Side-chain swaps in a minibinder against a zinc metalloproteinase/disintegrin

The target was a zinc metalloproteinase/disintegrin from Bacteroidales, possibly a single domain of it.

Target sequence: MNRFGIELGRLMENQLSDILFSEHSNREHIHLYRADNYWVAFERSAFHLCHIYAKSVINAMKVFRVSLPIVVASVEDREMPFAVGGMECVKRTFAERIYKTGKPVNGKSFKEWHYQNTIVFQDAGYRRS

Starting binder: GVDTLRIAILLWFGKYAADGDPELLESGAELVKKLTPEDIKEIIRLFRKMPAKDKKNQLNFYERIAKQYGSKNAAELAKKMRESQ

Backbone model:
């Protein structure tokens, strides 16, 4: 089994509800969770990560027990210095890191970005545009 | 390039949703549409290294997507997985 997929699955199964609750009120931080050799961010944290580091990998998914699709982003561990190296780190553990963005999330910008990244779960017209 | 996050999500879906969660099958079908030939090669490479139980779950997942959504990528993955056993 791919180790990234295994550890991502554990993160989702064990922590997703807490992560999404935290992300709902997240205004100024990037929360990153380790899965094998990758760091994974969700929702508002994913929004920030993608806007500060162009090589971030982005995907959207629907999972049971979550009413709306979620956006997930990842960065390889070895790319972390380039992605967040100049940012204030406010939590650093093996499994989790939190960086301060310095700018709060613009709610309208986040909602539009989220919609664009989750359009695949909308009608076919949006997927073609 | 290979989209490692998409592949990791699909591997997790195949392990977890083997028995027909409609939302995971729908989400998986949308991710499968985005797979490149390079992604498909990587999925098959990872499949060959899996324990037998995990191989069975992955094959079932893609067979279900191919049947329910008419996905060419899922059908190709299922075919290549059957051929590699």
């Amino acid at each position: 089994m791919n180790r990234f997929g295994i550890e991502l699955g554990r993160l989702m199964e064990n922590q997703l509800s807490d992560i999404l609750f935290s992300e709902h009120s997240n205004r100024e931080h990037i929360h990153l969770y380790r899965a094998d050799n990758y760091w994974v961010a969700f929702e508002r944290s994913a929004f920030h990560l993608c806007h500060i580091y162009a090589k971030s990998v982005i995907n959207a998914m629907k999972v049971f027990r979550v009413s709306l699709p979620i956006v997930v982003a990842s960065v390889e561990d070895r790319e972390m210095p380039f992605a967040v190296g100049g940012m204030e780190c406010v939590k650093r553990t093996f499994a989790e890191r939190i960086y301060k963005t310095g700018k709060p999330v613009n709610g309208k910008s986040f909602k539009e970005w989220h919609y664009q990244n989750t359009i695949v779960f909308q009608d076919a017209g949006y997927r073609r545009s | 390039g290979v989209d490692t996050l998409r592949i990791a999500i699909l591997l997790w879906f195949g392990k977890y949703a083997a028995d027909g969660d409609p939302e995971l099958l729908e989400s998986g079908a949308e991710l499968v549409k985005k797979l490149t030939p390079e992604d498909i090669k990587e999925i098959i490479r990872l499949f060959r290294k899996m324990p037998a139980k995990d191989k069975k779950n992955q094959l079932n997942f893609y067979e279900r997507i191919a049947k329910q959504y008419g996905s060419k990528n899922a059908a190709e993955l299922a075919k290549k997985m059957r051929e590699s056993q």

However believable, the structures and binding effects described here were computed, never measured.

The first mutant swapped D to K at position 3 and E to L at position 30. The binder's D3, ahead of helix 1, had hydrogen-bonded to target N59, while E30 in helix 2 lay against target V120 and F121. Together the swaps were expected to hurt severely. No reliable bound arrangement emerged; losing the hydrogen bond may have mattered, but neither swap could be blamed alone.

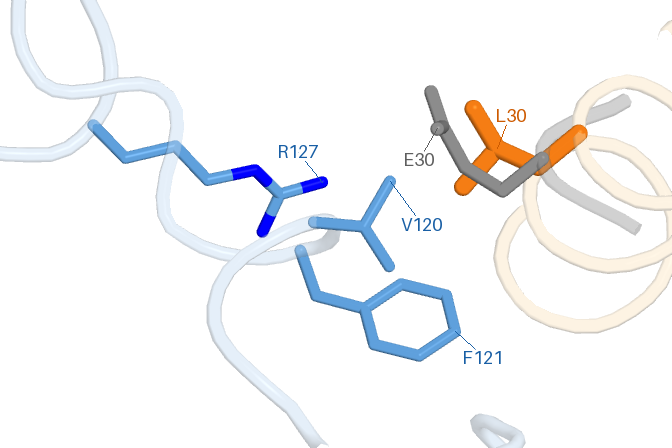
E to L at position 30 near target V120, F121 and R127, with the old side chain gray, the new one orange and target residues blue. The close-ups each come from a single predicted structure, whose polar contacts are dashed; the text counts only contacts that most of the models share.

Next came E to D at position 23, in helix 2, where the glutamate only grazed the target's K62–R65 loop. Predicted binding hardly moved, and the starting design remained the baseline. The shorter acid rested against target K62, apparently to little benefit.

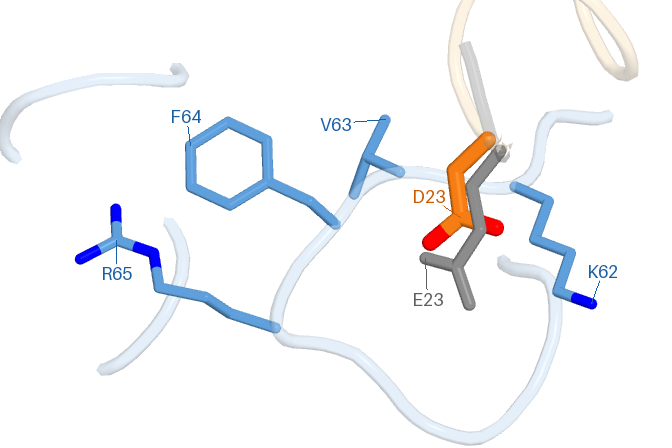
E to D at position 23 beside target K62, V63, F64 and R65.

Farther along helix 2, K to Y at position 33 replaced a lysine with no lasting target contact. This was expected neither to help nor to hurt, and was dropped. The ring reached target R128, while binder L5 lost touch with target N59, so gain and loss may have cancelled.

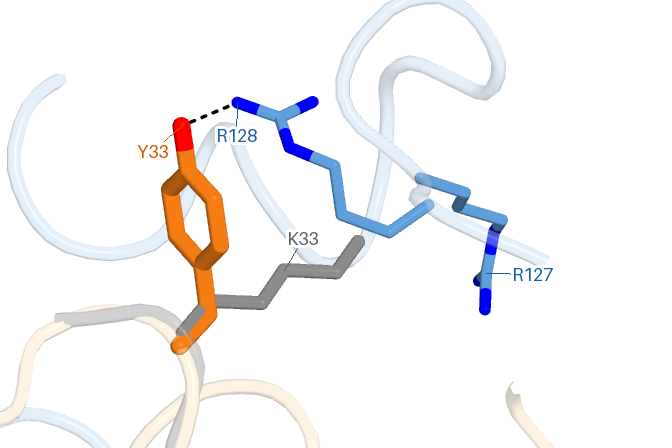
K to Y at position 33 near target R127 and R128.

Two swaps in helix 1 followed, T to R at position 4 and L to M at position 11. The threonine had touched target Y38, and the leucine target N2. This mutant was a much better predicted binder and became the baseline. R4 lay against both F4 and Y38 of the target, M11 reached target N2, G5 and I6, and binder R6 added packing against target N59. Long, flexible side chains probably covered the surface more fully, though the credit could not be divided.

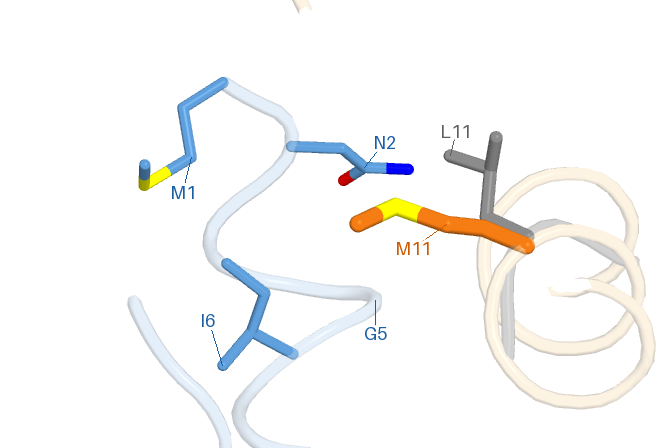
L to M at position 11 beside target M1, N2, G5 and I6.

R to E at position 6 reversed the charge of the helix 1 arginine that hydrogen-bonded to and leaned on target N59. The swap was expected to hurt, and the baseline stood. The glutamate found no steady partner and the binder sat differently, suggesting that the arginine had helped orient it.

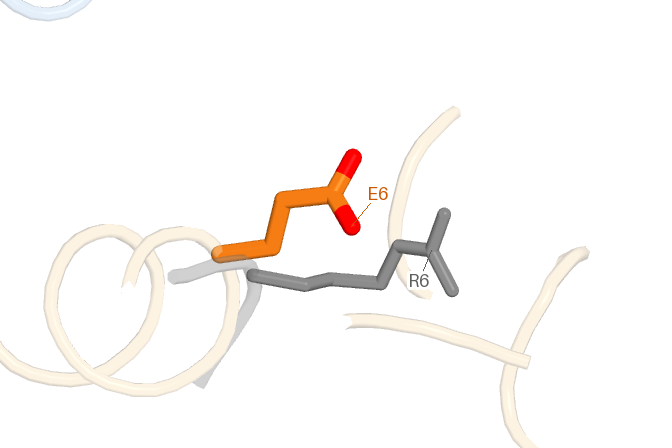
R to E at position 6, with the old binder laid onto the new pose and no target residue close enough to draw.

L to A at position 5 shortened a helix 1 leucine nestled among target F4, V57, V72, A73 and S74. The result was a far poorer predicted binder. It could not be placed on the target with confidence, presumably because a methyl group left this largely nonpolar pocket unfilled.

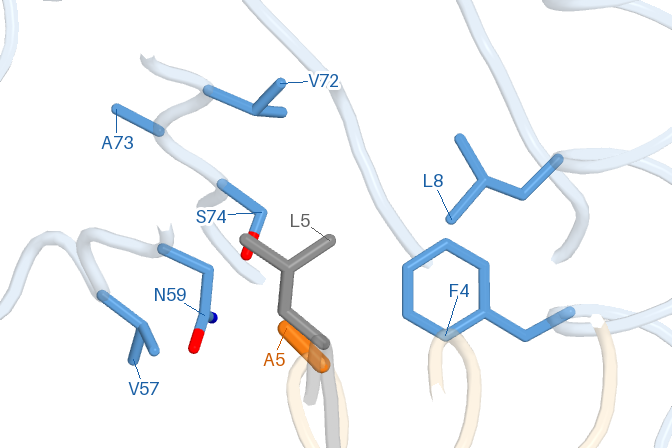
L to A at position 5 among target F4, L8, V57, N59, V72, A73 and S74.

L to I at position 5 put an isomer in place of the same pocket-filling leucine. This too was expected to hurt badly, and leucine stayed. Again no dependable binding mode appeared. Isoleucine is equally greasy but branches nearer the backbone, so the pocket seemed to select for shape as well as bulk.

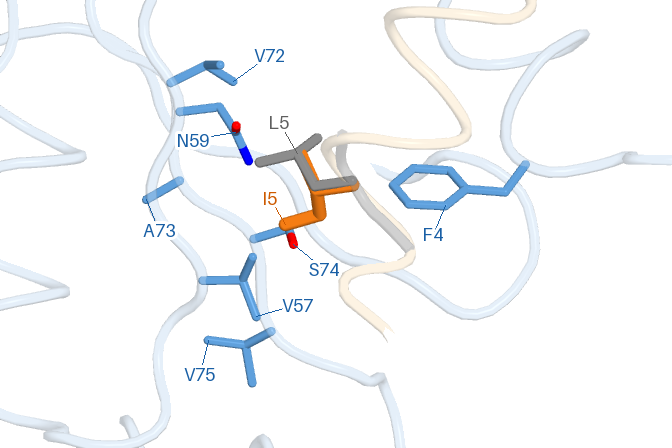
L to I at position 5, laid onto the earlier design's pose, among target F4, V57, N59, V72, A73, S74 and V75.

Another mutant combined I to L at position 9 with E to K at position 30. The isoleucine in helix 1 had touched target N59 and M61, and the glutamate V120 and F121. Predicted binding fell steeply, and both swaps were discarded. With the binder's placement uncertain, either the altered branching or the reversed charge could have been responsible.

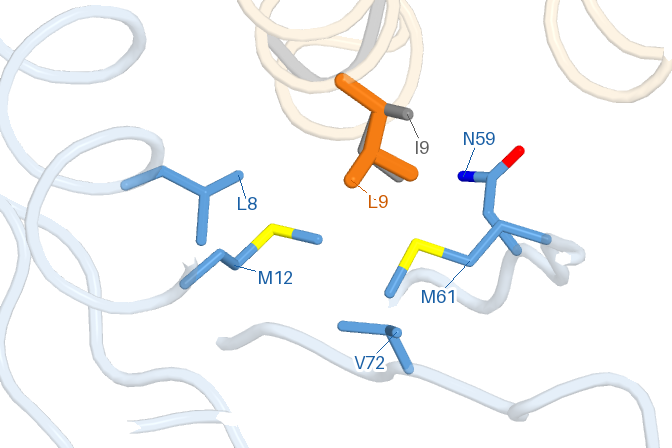
I to L at position 9 near target L8, M12, N59, M61 and V72.

Y to H at position 16 exchanged a helix 1 ring that rested on target E13. The mutant was a comparable predicted binder and was not kept. Histidine preserved the contact and added a hydrogen bond to E13, while binder I9 slipped off target N59. The extra bond evidently brought no net gain.

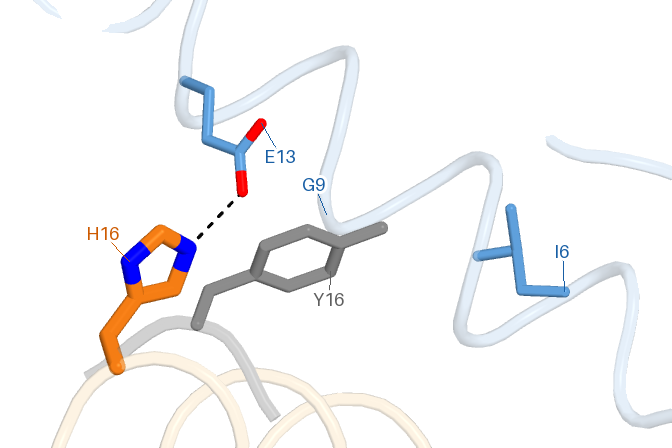
Y to H at position 16 near target I6, G9 and E13.

R to I at position 4 replaced the arginine lying against target F4 and Y38. A large loss in predicted binding followed, so arginine remained. Isoleucine touched the same two rings, leaving the loss unexplained by contacts alone. Arginine's flat, charged tip may have suited the aromatic faces better.

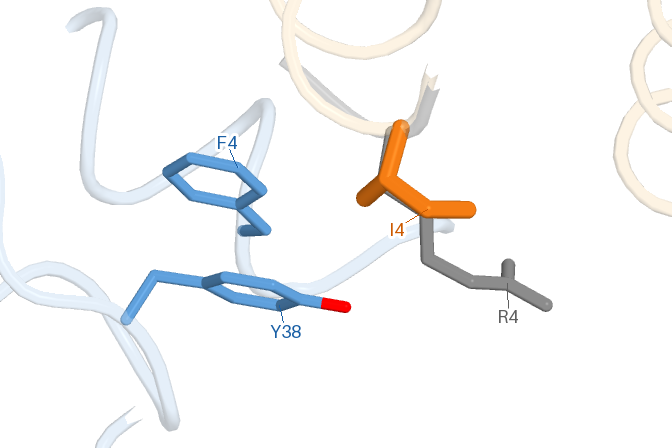
R to I at position 4 beside target F4 and Y38.

E to F at position 23 introduced a ring where glutamate brushed target K62, V63, F64 and V66. No real effect on binding was expected, and the baseline held. Phenylalanine settled against K62 and V63, a contact perhaps too peripheral to matter.

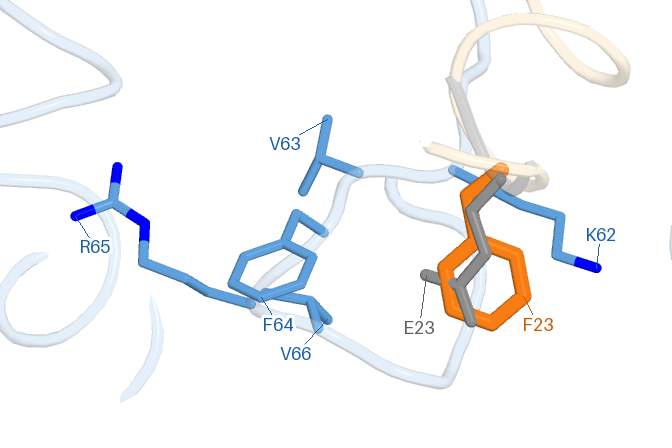
E to F at position 23 beside target K62, V63, F64, R65 and V66.

F to L at position 13 altered the helix 1 residue resting on target M61. The mutant proved a much poorer predicted binder and was set aside. Leucine held no steady contact, and binder W12 lost its packing and hydrogen bond with target E13. New contacts from binder E26 to target F121 and binder S27 to target M61 did not compensate. The larger ring was probably needed to reach the methionine and steady its neighbors.

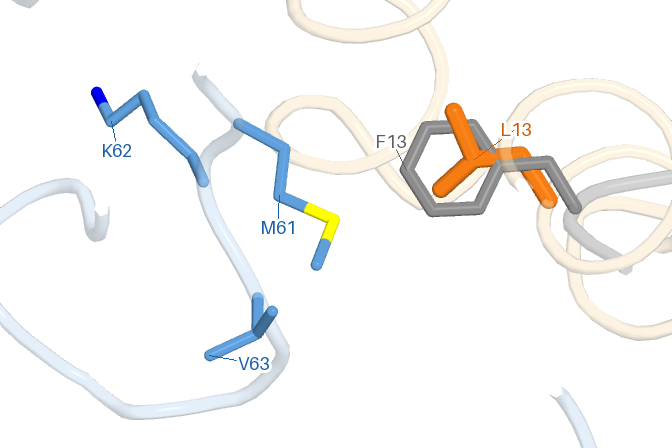
F to L at position 13 near target M61, K62 and V63.

D to N at position 21 neutralized a residue in the loop between helices 1 and 2 that scarcely met target F64. The swap was expected to help and joined the baseline. Asparagine packed against F64, plausibly because an amide is easier than a charged carboxylate to shield from water beside a ring.

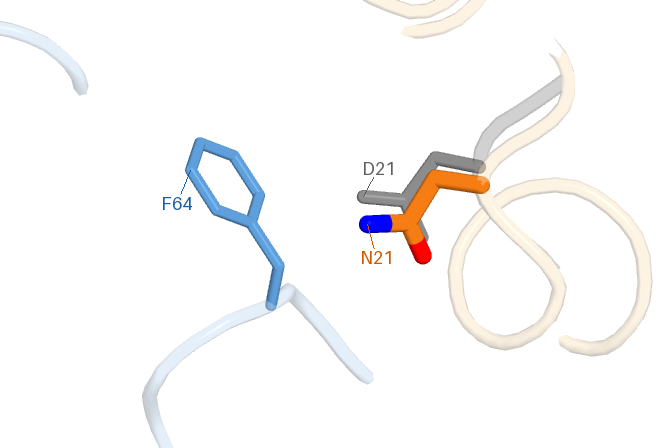
D to N at position 21 beside target F64.

E to M at position 23 was then paired with E to S at position 26, both in helix 2. In this baseline E23 hydrogen-bonded to the backbone of target F64, and E26 formed a salt bridge with target K62. Predicted binding stayed about level, and neither swap was retained. Methionine lay against target K62 and V63, while serine had no stable partner; binder F13 gained target V63 and binder S27 lost target F121. New packing may have offset the lost polar bonds, or those bonds contributed little.

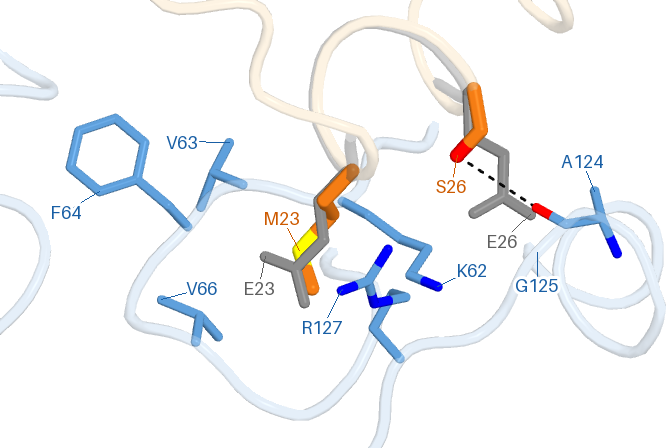
E to M at position 23 and E to S at position 26 near target K62, V63, F64, V66, A124, G125 and R127.

Y to K at position 16 replaced the tyrosine lying on target E13. This gave a better predicted binder, which became the baseline. Lysine kept the packing and formed a salt bridge with E13, and binder E23 picked up target R65, although binder I9, M11 and W12 lost touch with target N59, I6 and E13, respectively. Since histidine's hydrogen bond had made no difference, a full positive charge likely provided the benefit.

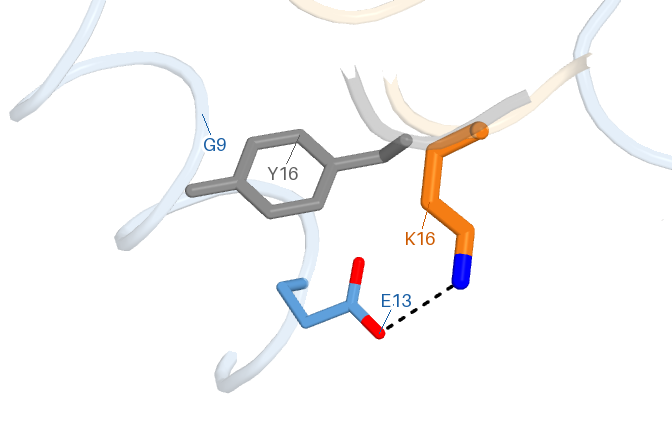
Y to K at position 16 near target G9 and E13.

A to Q at position 8 enlarged a helix 1 residue tucked against target F4 and L8. The swap was expected to hurt greatly and was rejected. Glutamine touched target F4 and G5 and hydrogen-bonded to N2 and the G5 backbone. Binder W12 and F13 gained target E13 and V63, respectively, but binder L5 lost target F4, M11 lost target N2, and W12 lost its bond to the target's G9 backbone. The extra bulk probably disturbed the close fit of the helices.

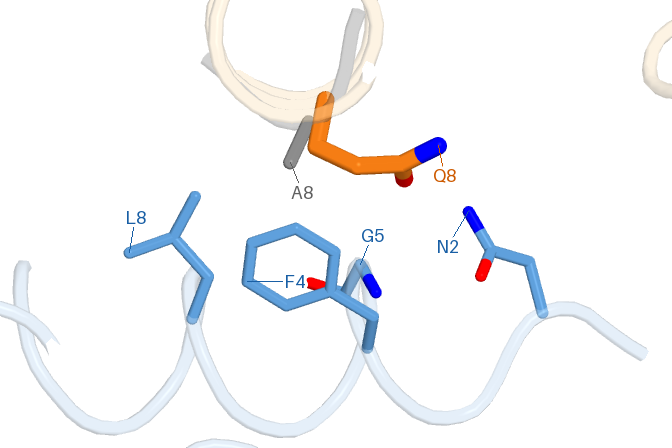
A to Q at position 8 among target N2, F4, G5 and L8.

The best design, a far better predicted binder than the start, carried T to R at position 4, L to M at position 11, Y to K at position 16 and D to N at position 21.

Final binder: GVDRLRIAILMWFGKKAADGNPELLESGAELVKKLTPEDIKEIIRLFRKMPAKDKKNQLNFYERIAKQYGSKNAAELAKKMRESQ

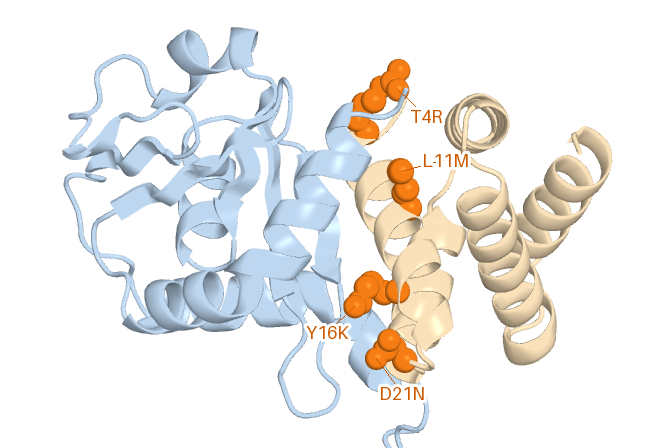
The final complex, with the target pale blue, the binder pale orange and side chains differing from the start as orange spheres.

The predictions favored an interface carried by binder helix 1: leucine at position 5 in the pocket around target F4, V57 and V72, a small alanine at 8, and phenylalanine at 13 against target M61. Around these they favored arginine at 4 by target F4 and Y38, adopted together with methionine at 11, arginine at 6 by target N59, and lysine at 16 opposite target E13. Neutral asparagine was preferred at 21, although its contact with target F64 did not persist in the final model.

Binder W12, against target G9, M12 and V63, was never swapped, and D3, I9 and E30 changed only in pairs that fared badly, so all were safest kept. Positions 23 and 33 looked tolerant. The predictions argued against shrinking positions 5 or 13, isoleucine at 4 or 5, an acid at 6, and crowding position 8, even for extra hydrogen bonds.